# Substitutions at the interface between a minibinder and a DUF427 protein

A loop proline, flanked by a cysteine and a phenylalanine, marks the binding site on the target, a bacterial DUF427 domain-containing protein. An 80-residue minibinder lays two helices across this site. All structures and effects on binding described here are computed predictions, not laboratory measurements.

Target sequence: MSEAPVPSGYQQRPDYRVDLLARTNVMTATLESRRLASSDACLVVDEQDHGLVVYFPRDSVDLTQLEAVDLHTVCPFKGEASYWTVPGGDRPWIAWTYPHPHPPVARLAGYIAFDQSVVAVTIGAGRYTGVRS

Starting binder: GGPPRHLTDEEVFALLVELWPLFQRRARQLGVPPAEMEEAASQAVEALKASRVRSIKEGKRLFIKLFVNGLLDYLRSRAR

Backbone model:
């Protein structure tokens, strides 16, 4: 069931930069000693040079370790975010997603990011054939 | 000028877009990660909508104050 569209800041700021960089590096997300995600198909997101955030394909995230929370926030450029936390902990959330991103960043749909201040994200070597196309 | 009023949703959103780079800079200066910044901004939007102001300029100043206070609240809760 659709809701009213989330308004977009791109009308006022069409040059707002969100770079979505598809990577073949194996990346992992680990909370303390627990692996939450591992993928070689992550997006690295650079929004206006304010720090890199790694987004994992949803199907690479072990959602059985996470609990959805009733929190929704709005970025004027990426859209409305939904959140998860760890059950039984005292953190209000540790992960988020944009289920309906605005068109310039539509590729974010289906990805989940983690709070990198508490979830250790590692970036490994990319897959490289050594053959130029 | 004029009597106090609530800003419209359109006025609040326009301020959010205008202030977004400032919000990002303040959060980065304080070491607040992007998602916590976005949460603080969303809370500040709700508080601004609930406030009466005499002008868009007054609303803008209040919005910045609400946002920065939200960042500081986050930092205090984490420092425990």
């Amino acid at each position: 069931m659709s809701e009213a569209p989330v308004p977009s800041g791109y009308q006022q700021r069409p040059d707002y930069r969100v770079d979505l960089l598809a990577r073949t590096n194996v990346m992992t997300a680990t909370l303390e000693s627990r692996r939450l995600a591992s993928s070689d198909a992550c997006l690295v997101v650079d929004e206006q040079d304010h720090g890199l955030v790694v987004y994992f394909p949803r199907d690479s995230v072990d959602l059985t370790q996470l609990e959805a929370v009733d929190l929704h926030t709005v970025c004027p450029f990426k859209g409305e975010a939904s959140y998860w936390t760890v059950p039984g902990g005292d953190r209000p959330w540790i992960a988020w997603t944009y289920p309906h991103p605005h068109p310039p960043v539509a590729r974010l749909a289906g990805y989940i990011a983690f709070d990198q201040s508490v979830v250790a994200v590692t970036i490994g070597a990319g897959r490289y054939t050594g053959v130029r196309s | 000028g004029g009597p106090p009023r609530h800003l419209t949703d359109e006025e609040v959103f326009a301020l959010l877009v205008e202030l977004w780079p400032l919000f990002q800079r303040r959060a980065r200066q304080l070491g607040v990660p992007p998602a916590e910044m976005e949460e603080a901004a969303s809370q500040a939007v709700e508080a601004l909508k609930a406030s009466r102001v005499r002008s868009i300029k007054e609303g803008k100043r209040l919005f910045i104050k609400l946002f920065v206070n939200g960042l500081l609240d986050y930092l205090r809760s984490r420092a425990r």

On the binder's first helix, Phe13, Leu16 and Trp20 gather around that proline, target Pro76, while Gln24 and Arg28 reach the target loop bearing Asp49 and His50. The second helix, through positions 35 to 42, meets target Thr73, Val74, Lys78, Trp93, Trp96 and Tyr98. Each round modifies the running best, initially the starting binder, and is compared with it.

## Round 1: Phe13Arg and Arg28Tyr

Phe13Arg with Arg28Tyr gives a large predicted loss. Binder Phe13 lies against target Pro7, Ser8, Gly9 and Pro76, whereas arginine reaches only Pro7. Binder Tyr28 rests on target His50, giving up the hydrogen bond to the Asp49 backbone. A charged side chain probably suits the proline-lined patch poorly, although either substitution could be responsible.

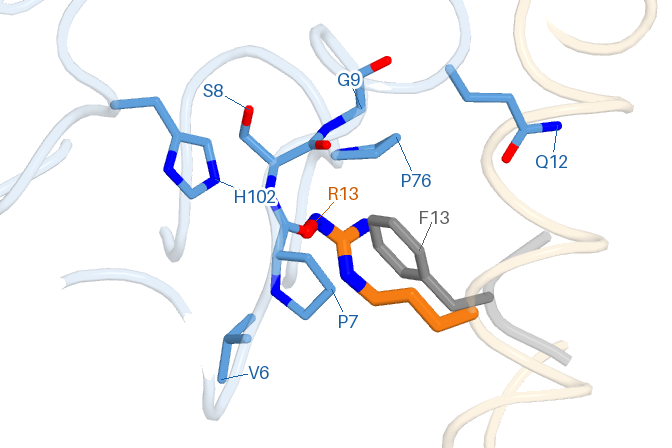
Phe13Arg, with the old side chain in gray, the new one in orange, and target residues including Pro7, Ser8, Gly9 and Pro76 in blue. In every panel, a dashed line is a polar contact in that particular model; some don't hold up in repeat predictions, and the text doesn't count them.

## Round 2: Gln24Glu and Ala35Leu

Gln24Glu with Ala35Leu far outperforms the starting binder in silico and becomes the running best. Binder Leu35 keeps alanine's contacts with target Trp93 and Trp96 and extends to Tyr83. Binder Glu24 still hydrogen-bonds to target His50, but loses the bond to Tyr16 and sits near the like-charged Asp49. Fuller hydrophobic packing against the aromatic rings is a plausible explanation, though the substitutions are not tested apart.

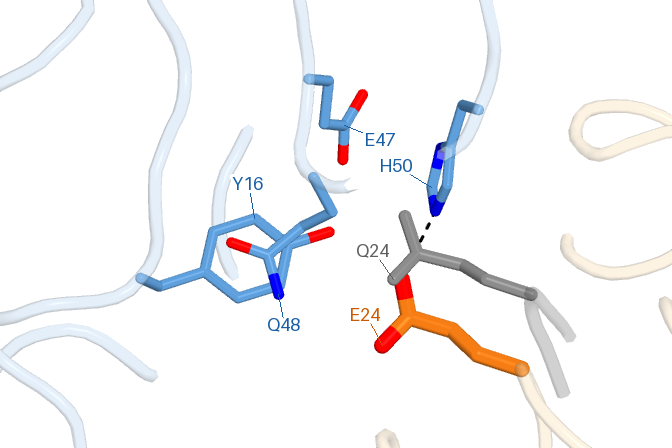
Gln24Glu beside target Tyr16, Glu47, Gln48 and His50.

## Round 3: Glu38Arg and Glu39Arg

Glu38Arg and Glu39Arg together are predicted to be very harmful. Binder Glu38 forms a salt bridge with target Lys78 and a hydrogen bond with Tyr98; arginine loses both, bonds to His50 and brings positive charge near the lysine. Binder Arg39 touches target Leu71 and Trp93 without glutamate's bond to the indole. Binder Trp20 also parts from target Tyr16, suggesting a disturbance beyond local repulsion.

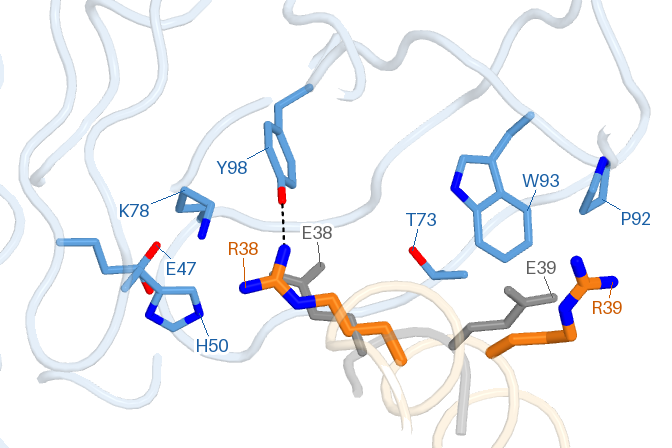
Glu38Arg and Glu39Arg with target His50, Thr73, Lys78, Trp93 and Tyr98.

## Round 4: Glu24Gln and Pro34Tyr

With Glu24Gln and Pro34Tyr, predicted binding is much weaker. Binder Gln24 exchanges a hydrogen bond to target His50 for bonds to Tyr16 and the Gln48 backbone. Binder Tyr34 retains proline's contact with target His50 and adds bonds to Glu47 and Lys78. These apparently favorable contacts do not explain the loss.

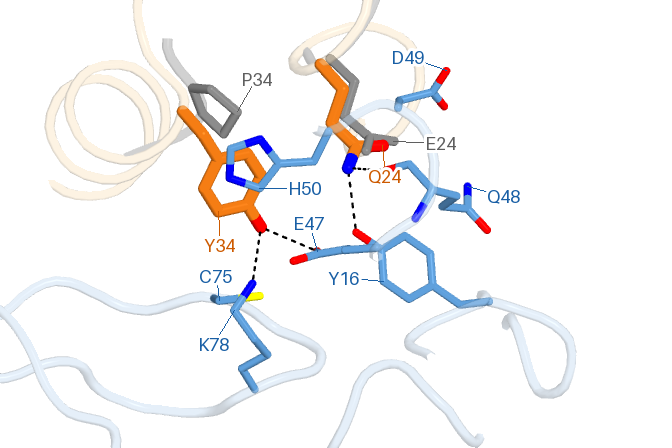
Glu24Gln and Pro34Tyr with target Tyr16, Glu47, Gln48, His50 and Lys78.

## Round 5: Glu38Gln and Ser42Asn

Glu38Gln with Ser42Asn yields a predicted gain, and both are carried forward. Binder Gln38 gives up the salt bridge to target Lys78 but escapes the like charge of Glu47, keeps the Tyr98 hydrogen bond, adds one to Thr73 and settles against Val74 and Cys75. Binder Asn42 preserves serine's bond to the target Val74 backbone and now also packs against that residue. Neutral amides appear to fit this strand well, though their separate contributions are unknown.

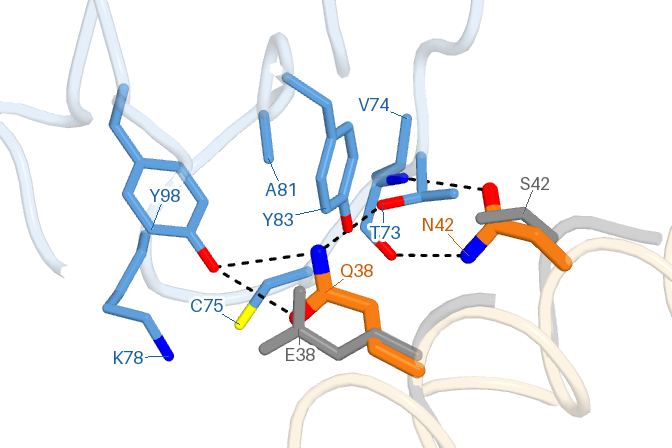
Glu38Gln and Ser42Asn with target Thr73, Val74, Cys75, Lys78 and Tyr98.

## Round 6: Pro21Asp and Leu35Pro

Pro21Asp with Leu35Pro underperforms the new running best in silico. Binder Asp21 turns a packing contact with target Arg13 into a salt bridge, and binder Pro35 meets the same aromatic rings as leucine. The contacts show no clear cause, but proline may fill the space less fully or strain the second helix.

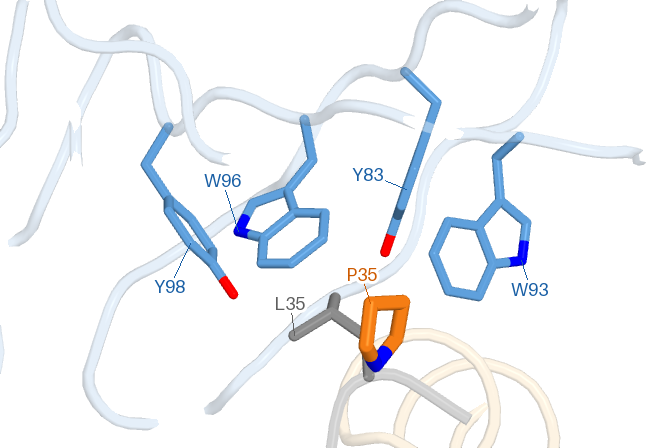
Leu35Pro among target Tyr83, Trp93, Trp96 and Tyr98.

## Round 7: Ala14Ser and Glu24Asn

Ala14Ser with Glu24Asn is predicted to be harmless, but brings no gain and is not kept. Binder Ser14 hydrogen-bonds to target Gln12, which alanine only grazes. Binder Asn24 keeps the bond to target Tyr16 and trades His50 for the Gln48 backbone. The new bonds may merely offset what is lost, including a salt bridge between binder Arg28 and target Asp49.

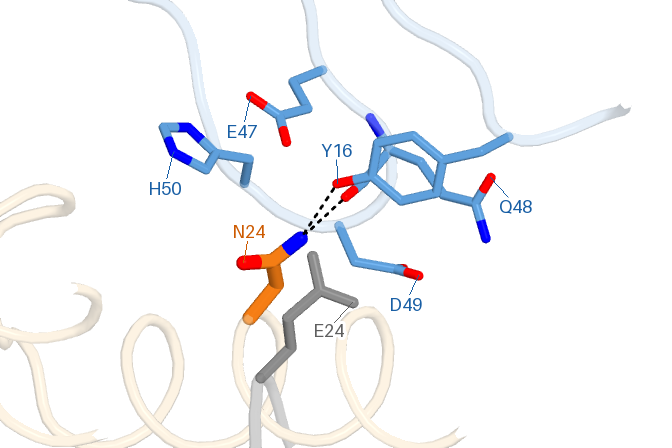
Glu24Asn beside target Tyr16, Gln48, Asp49 and His50.

## Round 8: Glu24Asn and Glu39Arg

Glu24Asn with Glu39Arg leaves predicted binding about the same, and the running best stands. Binder Asn24 again bonds to target Tyr16 and the Gln48 backbone. Binder Arg39 leans on target Trp93, losing glutamate's hydrogen bond there and its contact with Thr73. This tolerance points to Arg38 as the likelier problem in round 3.

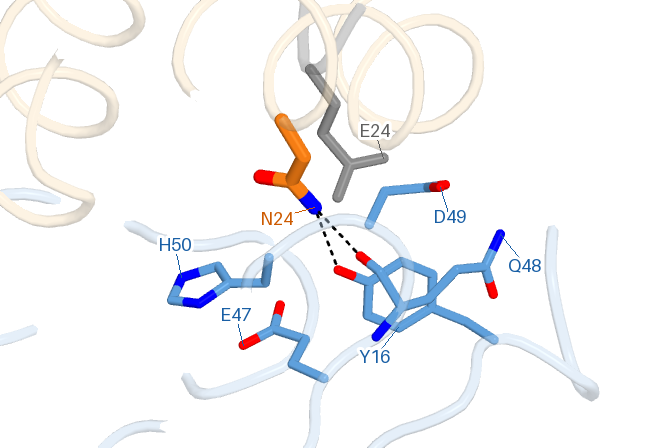
Glu24Asn with target Tyr16, Glu47, Gln48, Asp49 and His50.

## Round 9: Glu18Tyr and Glu36Asn

Glu18Tyr and Glu36Asn are neutral in silico and are not retained. Binder position 18 stays at the fringe, brushing target Arg13 instead of Gln12, while binder Asn36 touches target Trp93 as glutamate does. Neither negative charge seems essential.

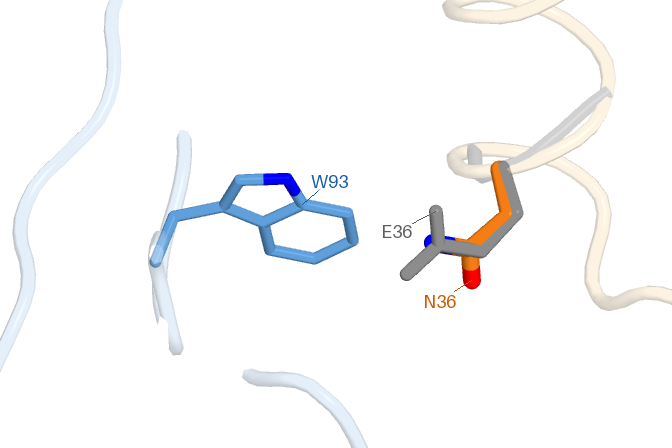
Glu36Asn beside target Trp93.

## Round 10: Leu16Ile and Gln38Tyr

Leu16Ile with Gln38Tyr produces a large predicted loss. The variant cannot be placed reliably on the target, so its contacts are unknown. In the running best, binder Leu16 touches target Pro76 and binder Gln38 bridges target Thr73 and Tyr98. Tyrosine may be too bulky for that space, and the β-branched isoleucine may disturb helix packing.

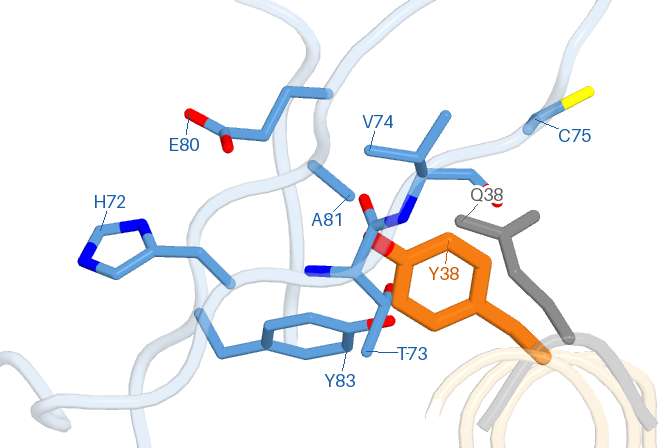
Gln38Tyr laid onto the earlier design's pose, with target Thr73, Val74, Cys75 and Tyr83.

## Round 11: Leu16Phe and Asn42Glu

Leu16Phe and Asn42Glu are predicted to be very harmful as a pair. Again, no dependable binding arrangement emerges. Phenylalanine might crowd target Pro76, and a glutamate side chain, unlike asparagine, cannot donate a hydrogen bond to the target Val74 backbone, but both explanations are conjecture.

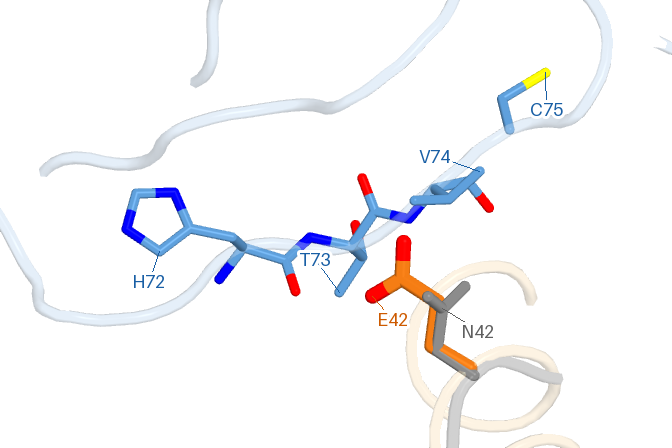
Asn42Glu superimposed on the earlier design's pose, with target His72, Thr73, Val74 and Cys75.

## Round 12: Glu24Gly and Gln38His

Glu24Gly with Gln38His weakens predicted binding. Binder Gly24 has no side chain to bond with target Tyr16 and His50, and binder His38 only skims target Thr73 and Tyr98, glutamine's hydrogen-bond partners. Both helices thus lose polar attachments, and glycine may also loosen the first.

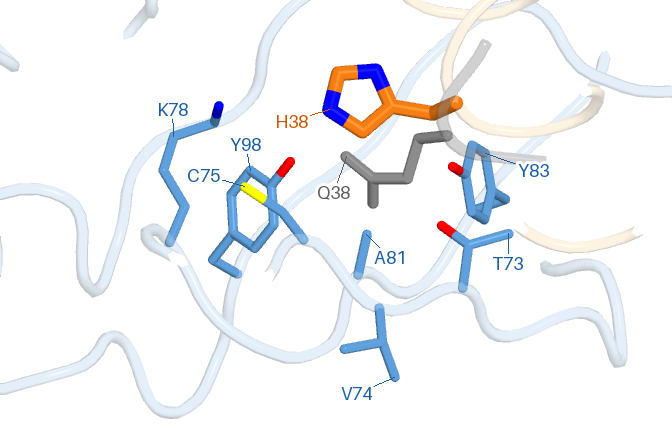
Gln38His with target Thr73, Cys75, Lys78, Tyr83 and Tyr98.

## Round 13: Pro21Ile and Glu39Leu

Pro21Ile with Glu39Leu makes little predicted difference and is not adopted. Binder Ile21 rests on target Arg13 just as proline does. Binder Leu39 loses the hydrogen bond to target Trp93 and scarcely reaches Leu71 and Thr73. As in round 8, that bond appears dispensable.

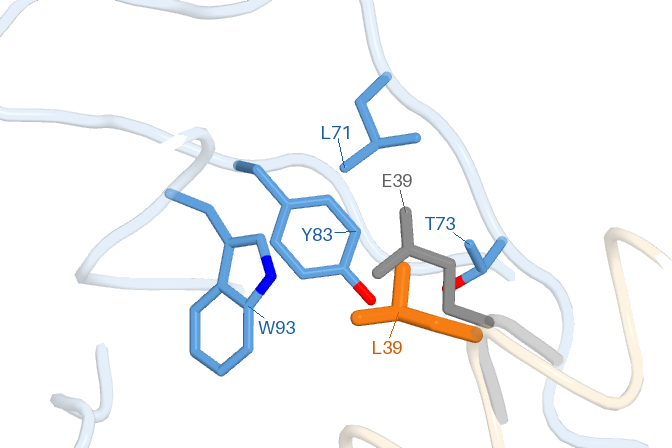
Glu39Leu with target Leu71, Thr73, Tyr83 and Trp93.

## Round 14: Val17Leu and Asn42Thr

Val17Leu with Asn42Thr underperforms by a wide margin in silico. Binder Leu17 keeps valine's contacts with target Gly9, Gln12 and Pro76 but loses Arg13, and binder Phe13 and Leu16 both come away from target Pro76. Binder Thr42 retains the bond to the target Val74 backbone without asparagine's packing there. The longer leucine may push its neighbors off the proline, although threonine could share the blame.

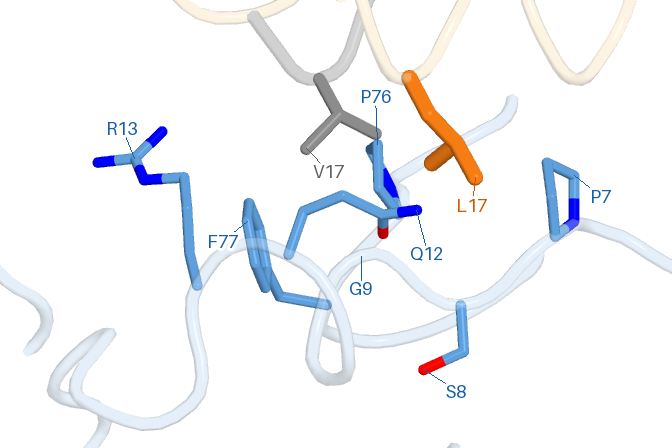
Val17Leu with target Gly9, Gln12, Arg13 and Pro76.

## Round 15: Phe13Ile and Glu24Lys

With Phe13Ile and Glu24Lys, predicted binding is far weaker. Binder Ile13 holds only target Pro7, losing Ser8, Gly9 and Pro76. Binder Lys24 keeps the bonds to target Tyr16 and His50 and adds a salt bridge to Glu47, while binder Trp20 loses its bond to target Tyr16. The resemblance to round 1 suggests that the missing phenyl ring matters.

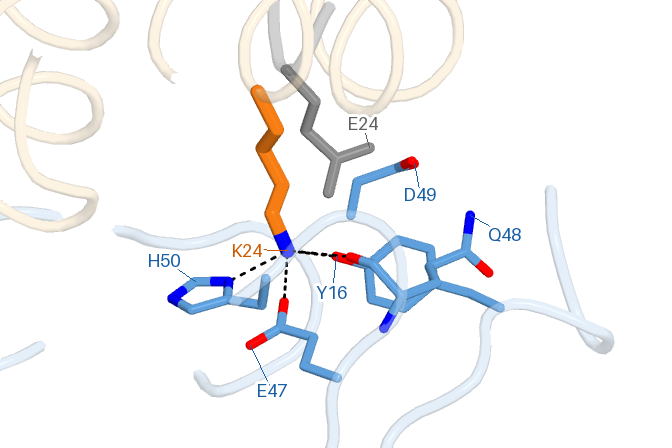
Glu24Lys with target Tyr16, Glu47, Gln48 and His50.

## Round 16: Leu16His and Glu36Gln

Leu16His with Glu36Gln is predicted to be harmless, without displacing the running best. Binder His16 maintains leucine's contact with target Pro76, and binder Gln36 stays on target Trp93 while adding a hydrogen bond to Asp115. Position 16 appears to have some latitude, which hints that positions 38 and 42 contribute to the losses in rounds 10 and 11.

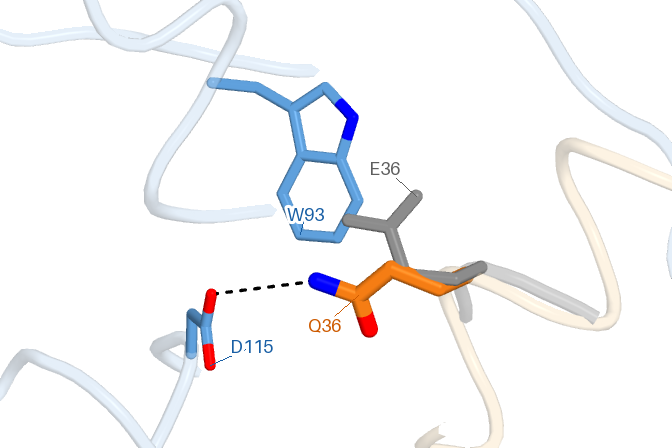
Glu36Gln beside target Trp93 and Asp115.

## Round 17: Gln38Glu and Glu39Arg

Gln38Glu with Glu39Arg brings a predicted loss. Binder Glu38 recovers the salt bridge to target Lys78 but gives up the Thr73 bond and the Val74 contact, while binder Arg39 makes only glancing contacts. Since Arg39 is tolerated in round 8, the likely reading is that position 38 prefers glutamine even when a salt bridge is available.

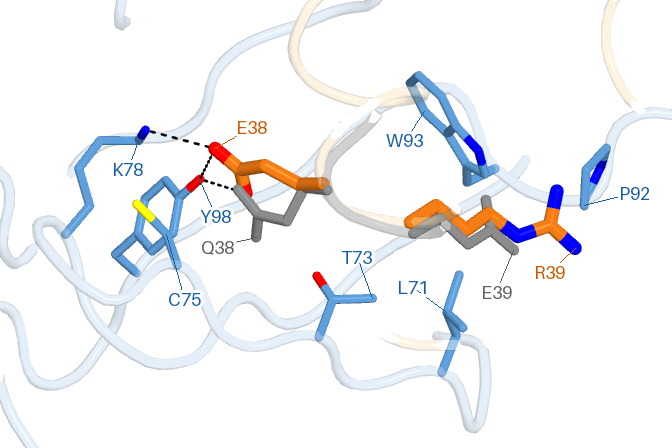
Gln38Glu and Glu39Arg with target Thr73, Cys75, Lys78, Trp93 and Tyr98.

## Round 18: Phe13Thr and Gln38Asn

Phe13Thr with Gln38Asn is predicted to be severely harmful. The modelled complex is too uncertain to supply contacts. Threonine probably cannot span target Pro7 and Pro76 as phenylalanine does, and asparagine, a methylene shorter than glutamine, may fail to bridge target Thr73 and Tyr98.

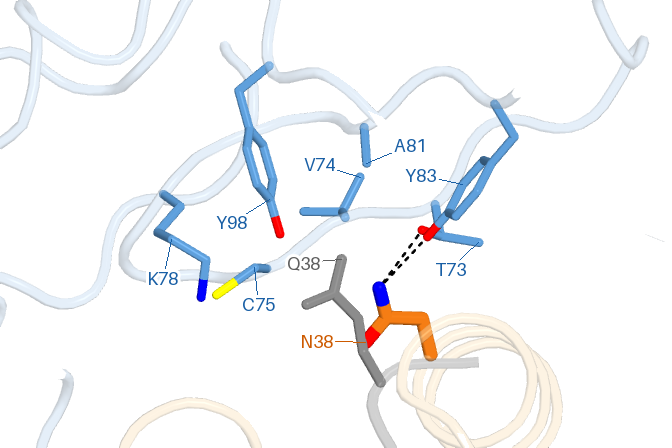
Gln38Asn with target Thr73, Val74, Cys75 and Tyr98.

## Round 19: Glu24His and Gln38Trp

Glu24His with Gln38Trp greatly underperforms the running best in silico. Binder His24 keeps the hydrogen bond to target His50 but not to Tyr16. Binder Trp38 lies against target Trp96, abandoning Thr73, Val74, Cys75 and Tyr98. The indole is presumably too large for the space glutamine occupies, though His24 may also contribute.

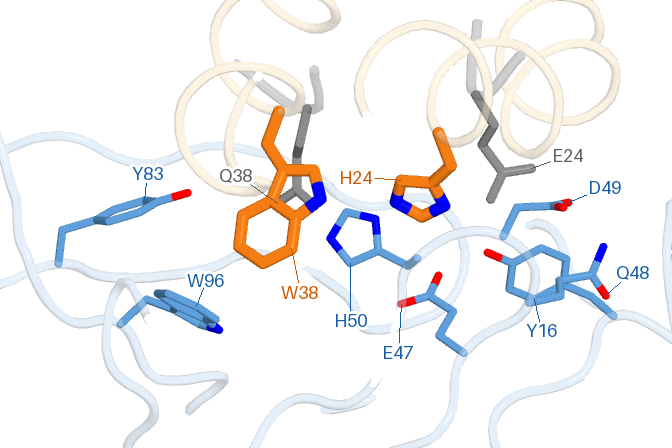
Gln38Trp and Glu24His with target Tyr16, Asp49, His50, Tyr83 and Trp96.

## The design carrying Gln24Glu, Ala35Leu, Glu38Gln and Ser42Asn

The best design overall is that of round 5. It far outperforms the starting binder in silico, and its interface is predicted with confidence.

Final binder: GGPPRHLTDEEVFALLVELWPLFERRARQLGVPPLEMQEAANQAVEALKASRVRSIKEGKRLFIKLFVNGLLDYLRSRAR

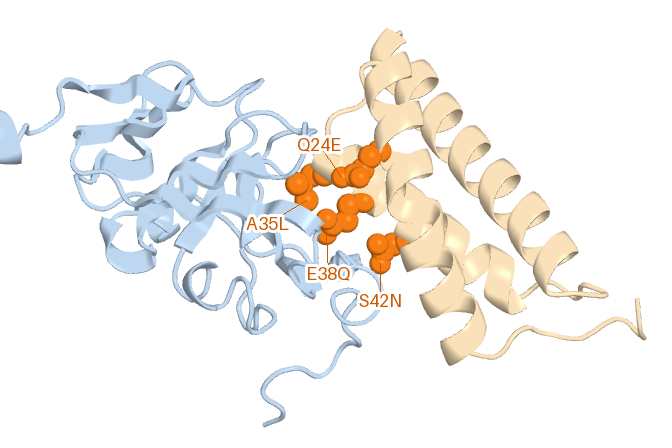
The whole final complex, with the target in pale blue, the binder in pale orange and the side chains that differ from the start as orange spheres.

## What the predictions favor

Because the substitutions come in pairs, preferences at single positions remain inferences. On the binder's first helix, the predictions favor a close nonpolar fit around target Pro76: an aromatic ring at 13, a compact valine at 17, and leucine at 16, where histidine is also tolerated. Binder Trp20, never varied, covers target Cys75, Pro76 and Phe77 and bonds to Tyr16. Binder position 24 suits glutamate or asparagine, hydrogen-bonding near target Tyr16 and His50, with binder Arg28 beside target Asp49.

On the second helix, they favor leucine at 35 against target Tyr83, Trp93 and Trp96, glutamine at 38 between target Thr73 and Tyr98, and asparagine at 42 along the target Val74 backbone. Binder positions 14, 18, 21, 36 and 39 each accept some change with little predicted effect.

The predictions argue against removing the ring at binder position 13 and against altering the length or charge of Gln38. With less evidence, they also disfavor Leu17, Tyr34, Pro35, and glutamate or threonine at 42. Extra hydrogen bonds and salt bridges do not reliably strengthen predicted binding; this target appears to respond more to side chains of suitable size and shape.